Interviewer: The target is an OmpR/PhoB-type domain-containing protein from Erwiniaceae: MLSVEQCEKILDIENIHYGTFFNLDCQMNTLEIPCKKLTISLSETQKRLLICLTQKINNKRDIINIVWYENHQCVRDNNYHQLVFQLRALLQRNQLPTNILITVPYYGLKINEPLLRKIEAEALHHDPAPLASQNNVTDKDNKPSLKQWLLNAIR

The starting design is a 91-residue minibinder: MSEAKRRYLLLILNFFEEEGEEALDELGNPENEGEKFGITLYIRELYEIYFEDNPDEKLEEIFERFKASEGNKEEMRKTAKELIRYVKSAL

Backbone model:
């Protein structure tokens, strides 16, 4: 189990550039995705989870110990699963695939790097994909995310 | 049902697909205080949101068994899986 000082050192970082796909601003708690021209606000625990994953700290137990290092005695596996759910929900409402986060059964969680490279490559080829464009009903992708209802369920 | 509801139900279903048996292991854990937070909440919402627009006697029977299974971790897991499979097949 990591000490409080070790957890603080891991979390004491100002910015993380994860390849070219995203930039994590740990001071402002924002996730910037340049190829999508998107900036997403993060909760403190969401930020800490991304710090872990970008630093290849993928083990569930280690993630829990770092993310909630101040209060780990009151944290259960249920809190971890809730955090993972909430981060996936954040991705979905920002029109990003939820499988950017891959669960490794009985071990933890990791970033889906091949998927990130695919998304970036597609954005570089053509930003709109407005081909015959109107053949796709926009209702699937253009509505606001499932945000209000989900957010109301979270205290 | 609205597209917003459908997407939220799919988010719950995808969560259980990704987290698998580990998430289901948290059902019935007395330290999680049951249905207030986390995994039990997602099972209740999966049922309630789908049922609201799609009343279904079979689905209701499964959920009643899920509620009756409180305190029995294996039965809770079994009925939760039944519920998940049922809604997934209906969407």

Where does it sit?

Designer: Against a target helix bearing His81, Phe85 and Arg88, flanked by Lys60 and loop residues Arg76, Thr103 and Tyr106. All structures and binding outcomes here are computed, not measured. Residues we mention from 60 upward are the target's; lower numbers are the binder's.

Interviewer: The first candidate has Glu21Gln and Glu22Arg. Glu21 grazes Tyr106, while Glu22 rests against it, hydrogen-bonds to its backbone and salt-bridges Lys60. What happens to complex formation?

Designer: It is predicted to be strongly disfavoured, so the start remains the parent, our best design so far. No reliable pose emerges. Arginine probably repels Lys60, though the two mutations aren't separated.

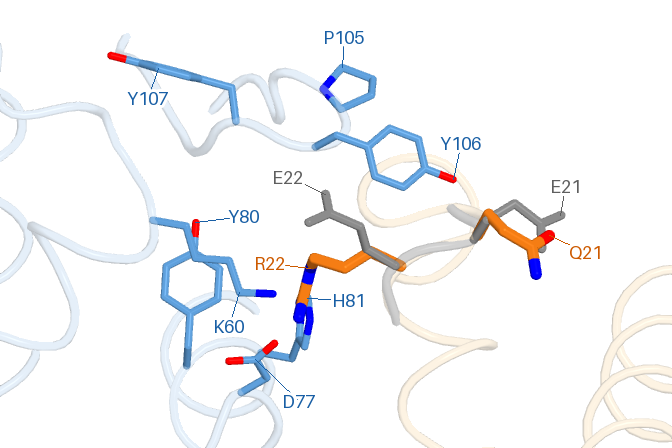
Glu22Arg and Glu21Gln overlaid on the parent's pose near Lys60 and Tyr106, with old side chains gray, new ones orange and target residues blue. Here and below, any dashes link polar atoms that lie close in one sampled model; the description keeps to bonds found in a majority of the models.

Interviewer: Lys5 has no stable contact, and Tyr8 lies against Phe85 and Trp149. Do Lys5Tyr and Tyr8Trp undermine the parent?

Designer: No, the candidate is predicted to keep pace, and the parent stays. The pose shifts: Trp8 trades Trp149 for Ala89, Ala23 meets His81, and Tyr5 finds no steady partner. The changes may simply balance out.

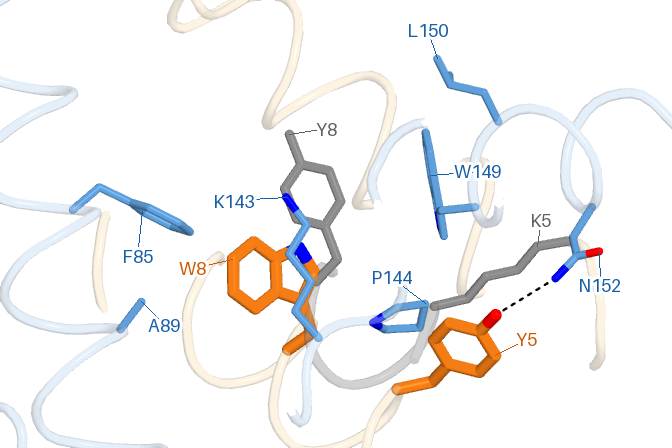
Tyr8Trp and Lys5Tyr with target Phe85, Ala89 and Trp149.

Interviewer: Ala23 only brushes His81. Ile39 contacts that histidine, and its backbone hydrogen-bonds to Asn78. How does Ala23Leu with Ile39Ala fare?

Designer: Far better in the prediction, making it the new parent. Leu23 now covers His81, while Ala39 hardly reaches Asn78. Phe15 gains Val84, Asn32 hydrogen-bonds to Asn78, and Glu35 meets Arg76. Moving bulk from the third helix to the second may seat the binder better, but neither mutation earns sole credit.

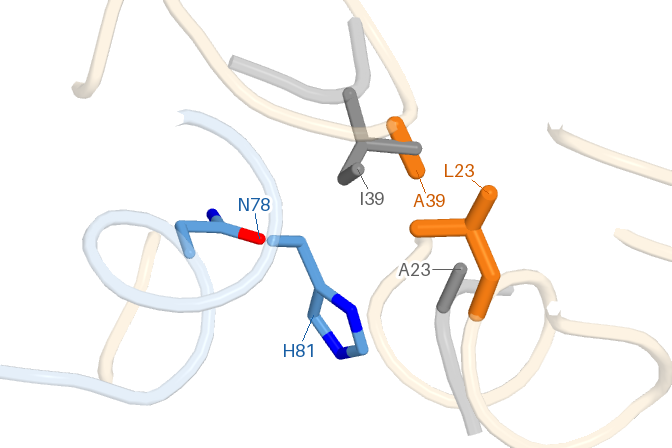
Ile39Ala and Ala23Leu with target Asn78 and His81.

Interviewer: Glu22 still pairs with Lys60, and Asp25 hydrogen-bonds to Tyr106. Is binding up, down or flat after Glu22Lys and Asp25Glu?

Designer: Predicted binding is sharply down, with no dependable placement. A positive charge facing Lys60 is again the suspect, although lengthening residue 25 could also disturb its hydrogen bond.

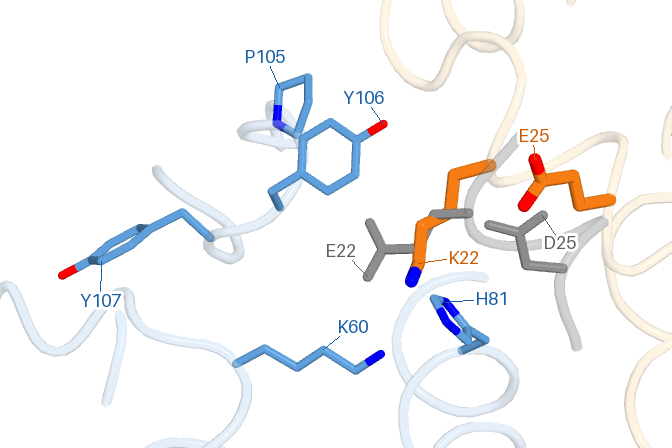
Glu22Lys and Asp25Glu with target Lys60, His81 and Tyr106.

Interviewer: Glu26 sits near the like-charged Asp77, and loop residue Phe37 lies across Asn78, Asn79 and Gln82. Do Glu26Arg and Phe37Tyr strengthen or weaken the complex?

Designer: They greatly weaken the modelled complex, leaving its arrangement uncertain. The parent's contacts don't explain this, since arginine might have relieved a repulsion and tyrosine adds only a hydroxyl.

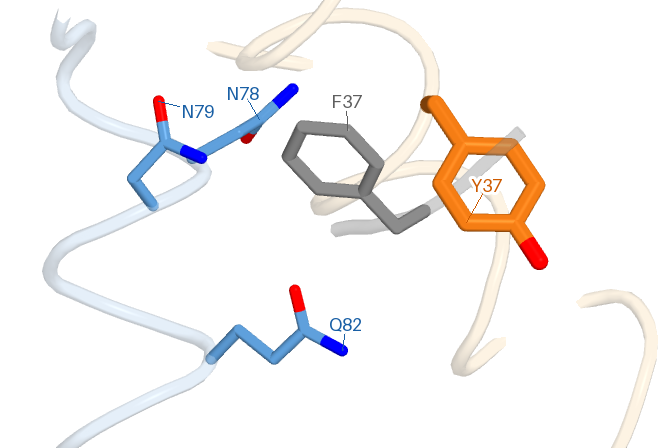
Phe37Tyr overlaid on the parent's pose near target Asn78, Asn79 and Gln82.

Interviewer: Glu21 skims Tyr106, and the loop backbone at Glu31 hydrogen-bonds to Arg76. Should I prioritize Glu21Arg with Glu31Arg?

Designer: No, expected binding falls steeply, and the pose is unresolved. A backbone bond doesn't require glutamate, so I suspect electrostatics: two acids become bases near a site bearing Arg76 and Lys60.

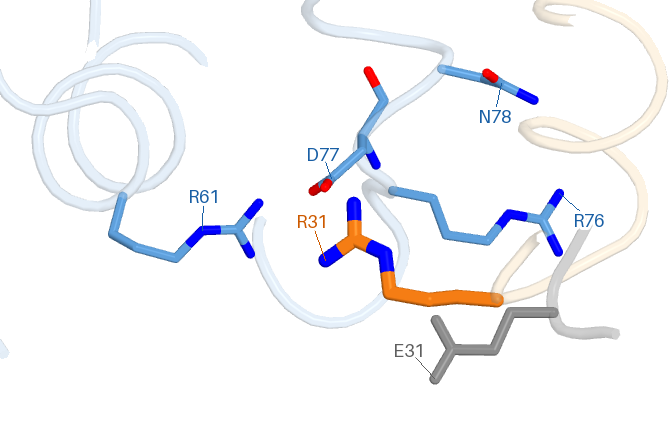
Glu31Arg overlaid on the parent's pose near target Arg61 and Arg76.

Interviewer: In the first helix, Arg7 just reaches Gln92 and Glu18 leans on Arg88. What do Arg7Lys and Glu18Gln do to complex formation?

Designer: It is predicted to be favoured, and both mutations carry forward. Gln18 stays against Arg88 and hydrogen-bonds to it and Thr98, which suits an amide that both donates and accepts. Lys7's backbone bonds to Gln92. Together these apparently outweigh lost links from Glu19 to His81, Asn32 to Asn78 and Glu35 to Arg76.

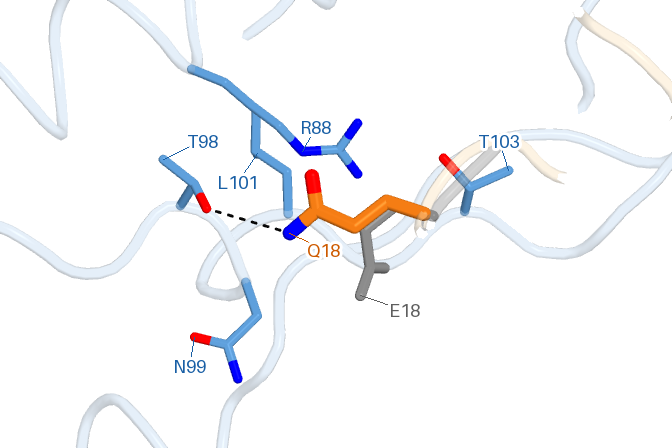
Glu18Gln with target Arg88 and Thr98.

Interviewer: Glu19 salt-bridges Arg88 and hydrogen-bonds to Thr103, while loop residue Glu33 has no lasting partner. Do Glu19Lys and Glu33Val undermine the new parent?

Designer: Yes, severely, according to the prediction, which cannot place the binder with confidence. Lysine likely turns the attraction to Arg88 into repulsion, though valine might also disturb the loop.

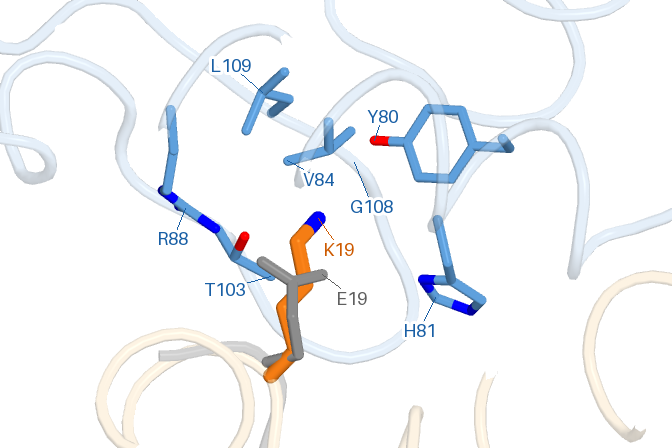
Glu19Lys overlaid on the parent's pose near target Arg88 and Thr103.

Interviewer: Gln18 bonds to Arg88 and Thr98, and Glu22 engages Lys60, His81 and Tyr106 while lying near Asp77. How does Gln18Asp with Glu22Phe fare?

Designer: Much worse, as computed, without a trustworthy pose. Phenylalanine cannot make the salt bridge, and aspartate may be too short to replace glutamine's bonds.

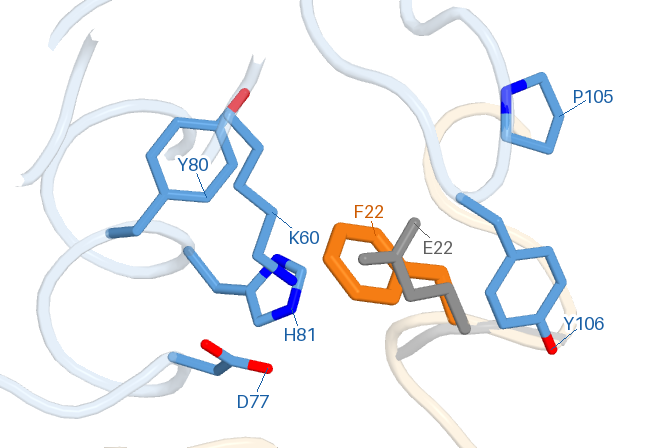
Glu22Phe overlaid on the parent's pose near target Lys60, His81 and Tyr106.

Interviewer: Loop residues Glu35 and Gly38 both touch Asn78 lightly. Up, down or flat after Glu35Ala and Gly38Glu?

Designer: Far down, the prediction says. Both new residues press on Asn78 and Glu38 reaches Gln82, but Leu11 loses Arg88. Added contact need not help: replacing glycine may crowd or strain the loop.

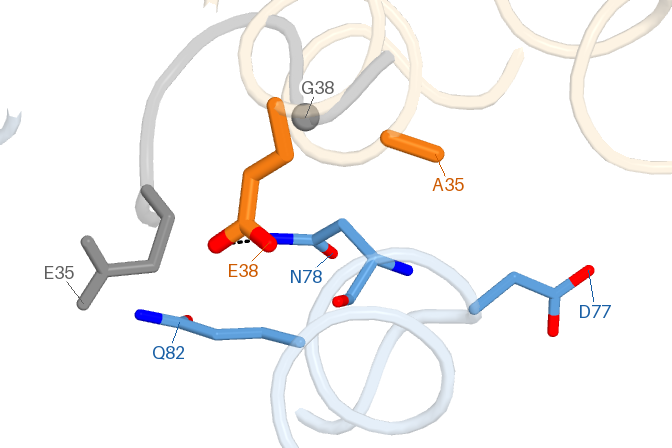
Gly38Glu and Glu35Ala near target Asn78 and Gln82, with the parent overlaid on the new pose.

Interviewer: Leu11 nestles among Phe85, Arg88, Ala89 and Gln92, and Glu21 still grazes Tyr106. Do Leu11Phe and Glu21Asp strengthen or weaken the complex?

Designer: They are predicted to strengthen it greatly, and this becomes the parent. Phe11 keeps those partners and adds Thr98, while Asp21 remains marginal. Asn14 bonds to Thr98, Phe15 meets Arg88 and Asp25 settles against Tyr106, although Tyr8 and Ile12 leave Phe85 and Lys7 loses its bond. The larger ring plausibly fills this patch better, but Asp21 may contribute.

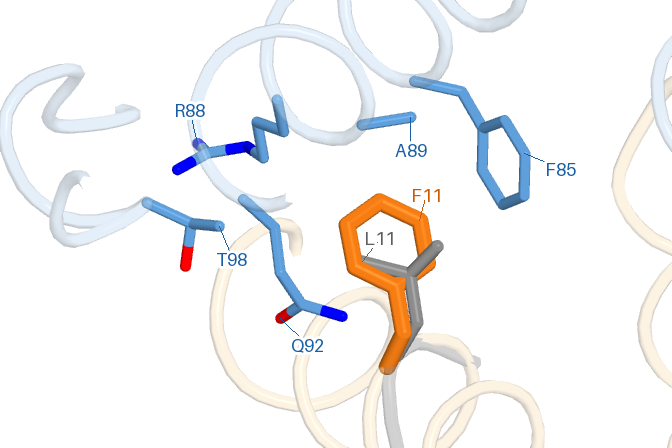
Leu11Phe near target Phe85, Arg88 and Thr98, with the previous parent overlaid on the new pose.

Interviewer: Phe11 now occupies that patch, and Glu3 makes no consistent contact. Should I prioritize Glu3Arg with Phe11Met?

Designer: No, computed binding drops a long way. Met11 lacks the Arg88 and Thr98 contacts, and Phe15 exchanges Arg88 for His81. Tyr8 and Ile12 return to Phe85, apparently without compensating. A flexible chain seems a poor substitute for the broad ring, though Arg3's effect isn't isolated.

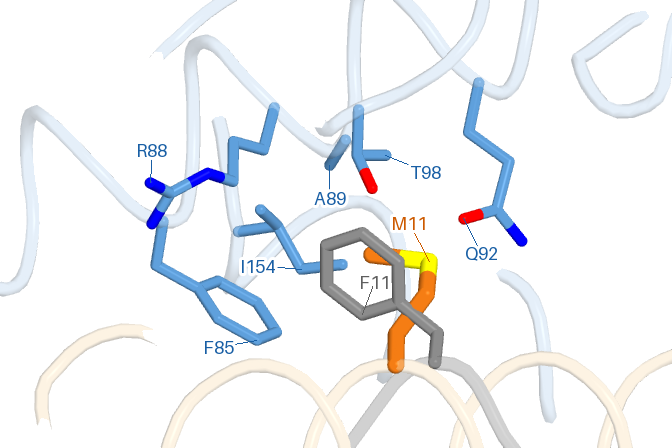
Phe11Met with target Phe85, Arg88 and Thr98.

Interviewer: Lys7 scarcely meets Gln92, while Glu19 holds Arg88 and Thr103. What is the forecast for Lys7Asn with Glu19Leu?

Designer: Complex formation is predicted to be heavily disfavoured, with no convincing pose. Leucine offers neither charge nor side-chain hydrogen bonds, suggesting that losing this acid is costly even without reversing its charge.

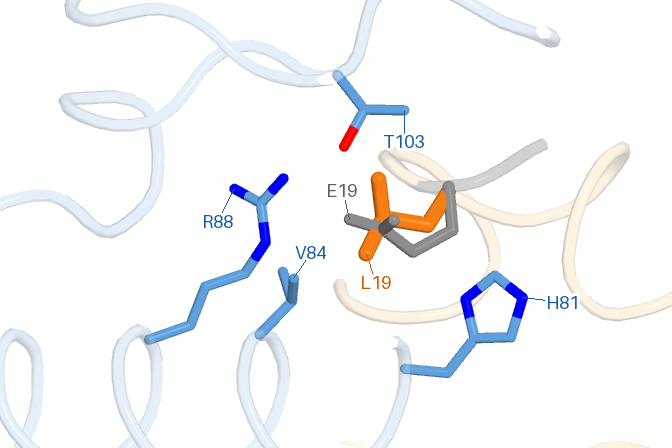
Glu19Leu overlaid on the parent's pose near target Arg88 and Thr103.

Interviewer: Phe15 lies on Val84, Phe85 and Arg88, and Asn32 on Asn78. Do Phe15Tyr and Asn32Tyr undermine that fit?

Designer: Yes, modelled binding is far poorer. Tyr15 bonds to His81's backbone but leaves Val84. Tyr32 spreads over Arg76, Asp77 and Asn78, bonding to the target backbone, while Phe37 loses Asn78 and Asn79. The new hydrogen bonds probably don't repay the lost packing.

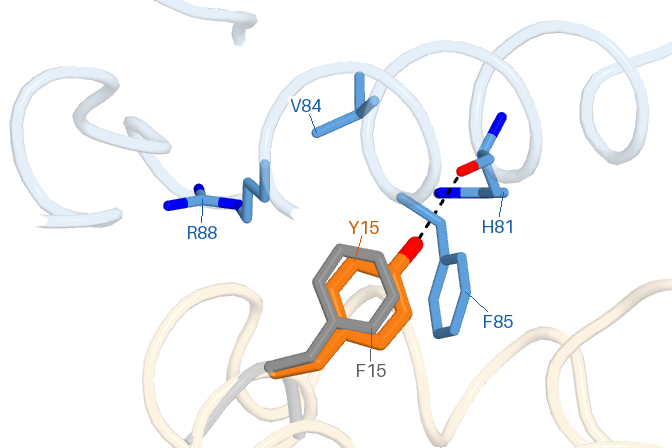
Phe15Tyr with target His81, Val84, Phe85 and Arg88.

Interviewer: Glu22 retains Lys60, His81 and Tyr106, and Glu31 its backbone bond to Arg76. How does Glu22Tyr with Glu31Asp fare?

Designer: It is predicted to fare far worse, and no clear pose appears. Aspartate preserves the charge at 31, so losing the Lys60 salt bridge is the likelier cause.

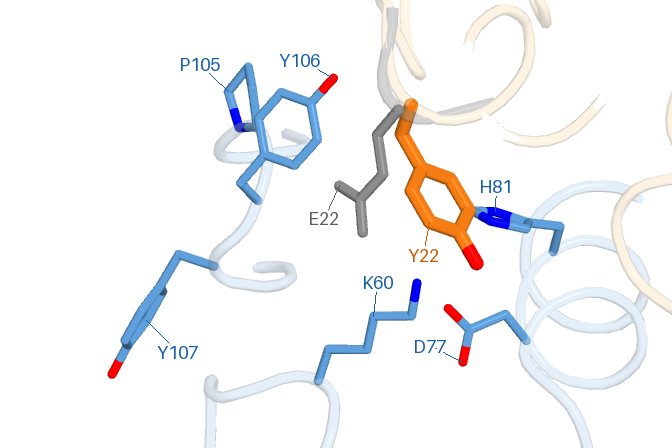
Glu22Tyr overlaid on the parent's pose near target Lys60, His81 and Tyr106.

Interviewer: Which design is best overall?

Designer: The one carrying Arg7Lys, Leu11Phe, Glu18Gln, Glu21Asp, Ala23Leu and Ile39Ala. Its interface is confidently modelled, and it is predicted to bind far better than the start: MSEAKRKYLLFILNFFEQEGDELLDELGNPENEGEKFGATLYIRELYEIYFEDNPDEKLEEIFERFKASEGNKEEMRKTAKELIRYVKSAL

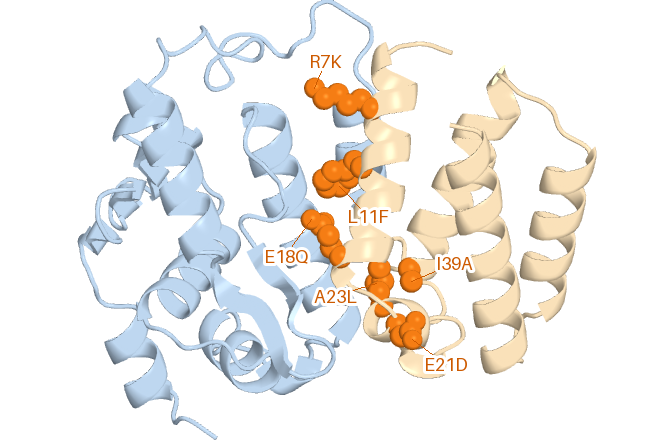
The final complex, with the target pale blue, the binder pale orange and side chains changed from the start as orange spheres.

Interviewer: What does this target want from a binder?

Designer: Mutations come in pairs here, so individual preferences are inferences. The predictions favour phenylalanines at 11 and 15 against Phe85 and Arg88, an amide at 18 linking Arg88 and Thr98, and leucine at 23 on His81 alongside a small residue at 39. They also favour keeping glutamate at 19 for Arg88 and Thr103, and at 22 for Lys60 and Tyr106.

They argue against basic or bulky uncharged replacements for those two acids, against arginines at 21 and 31 together, and against crowding the binder loop around Asn78, where Phe37 already packs. Extra hydrogen bonds look unhelpful when they cost aromatic packing.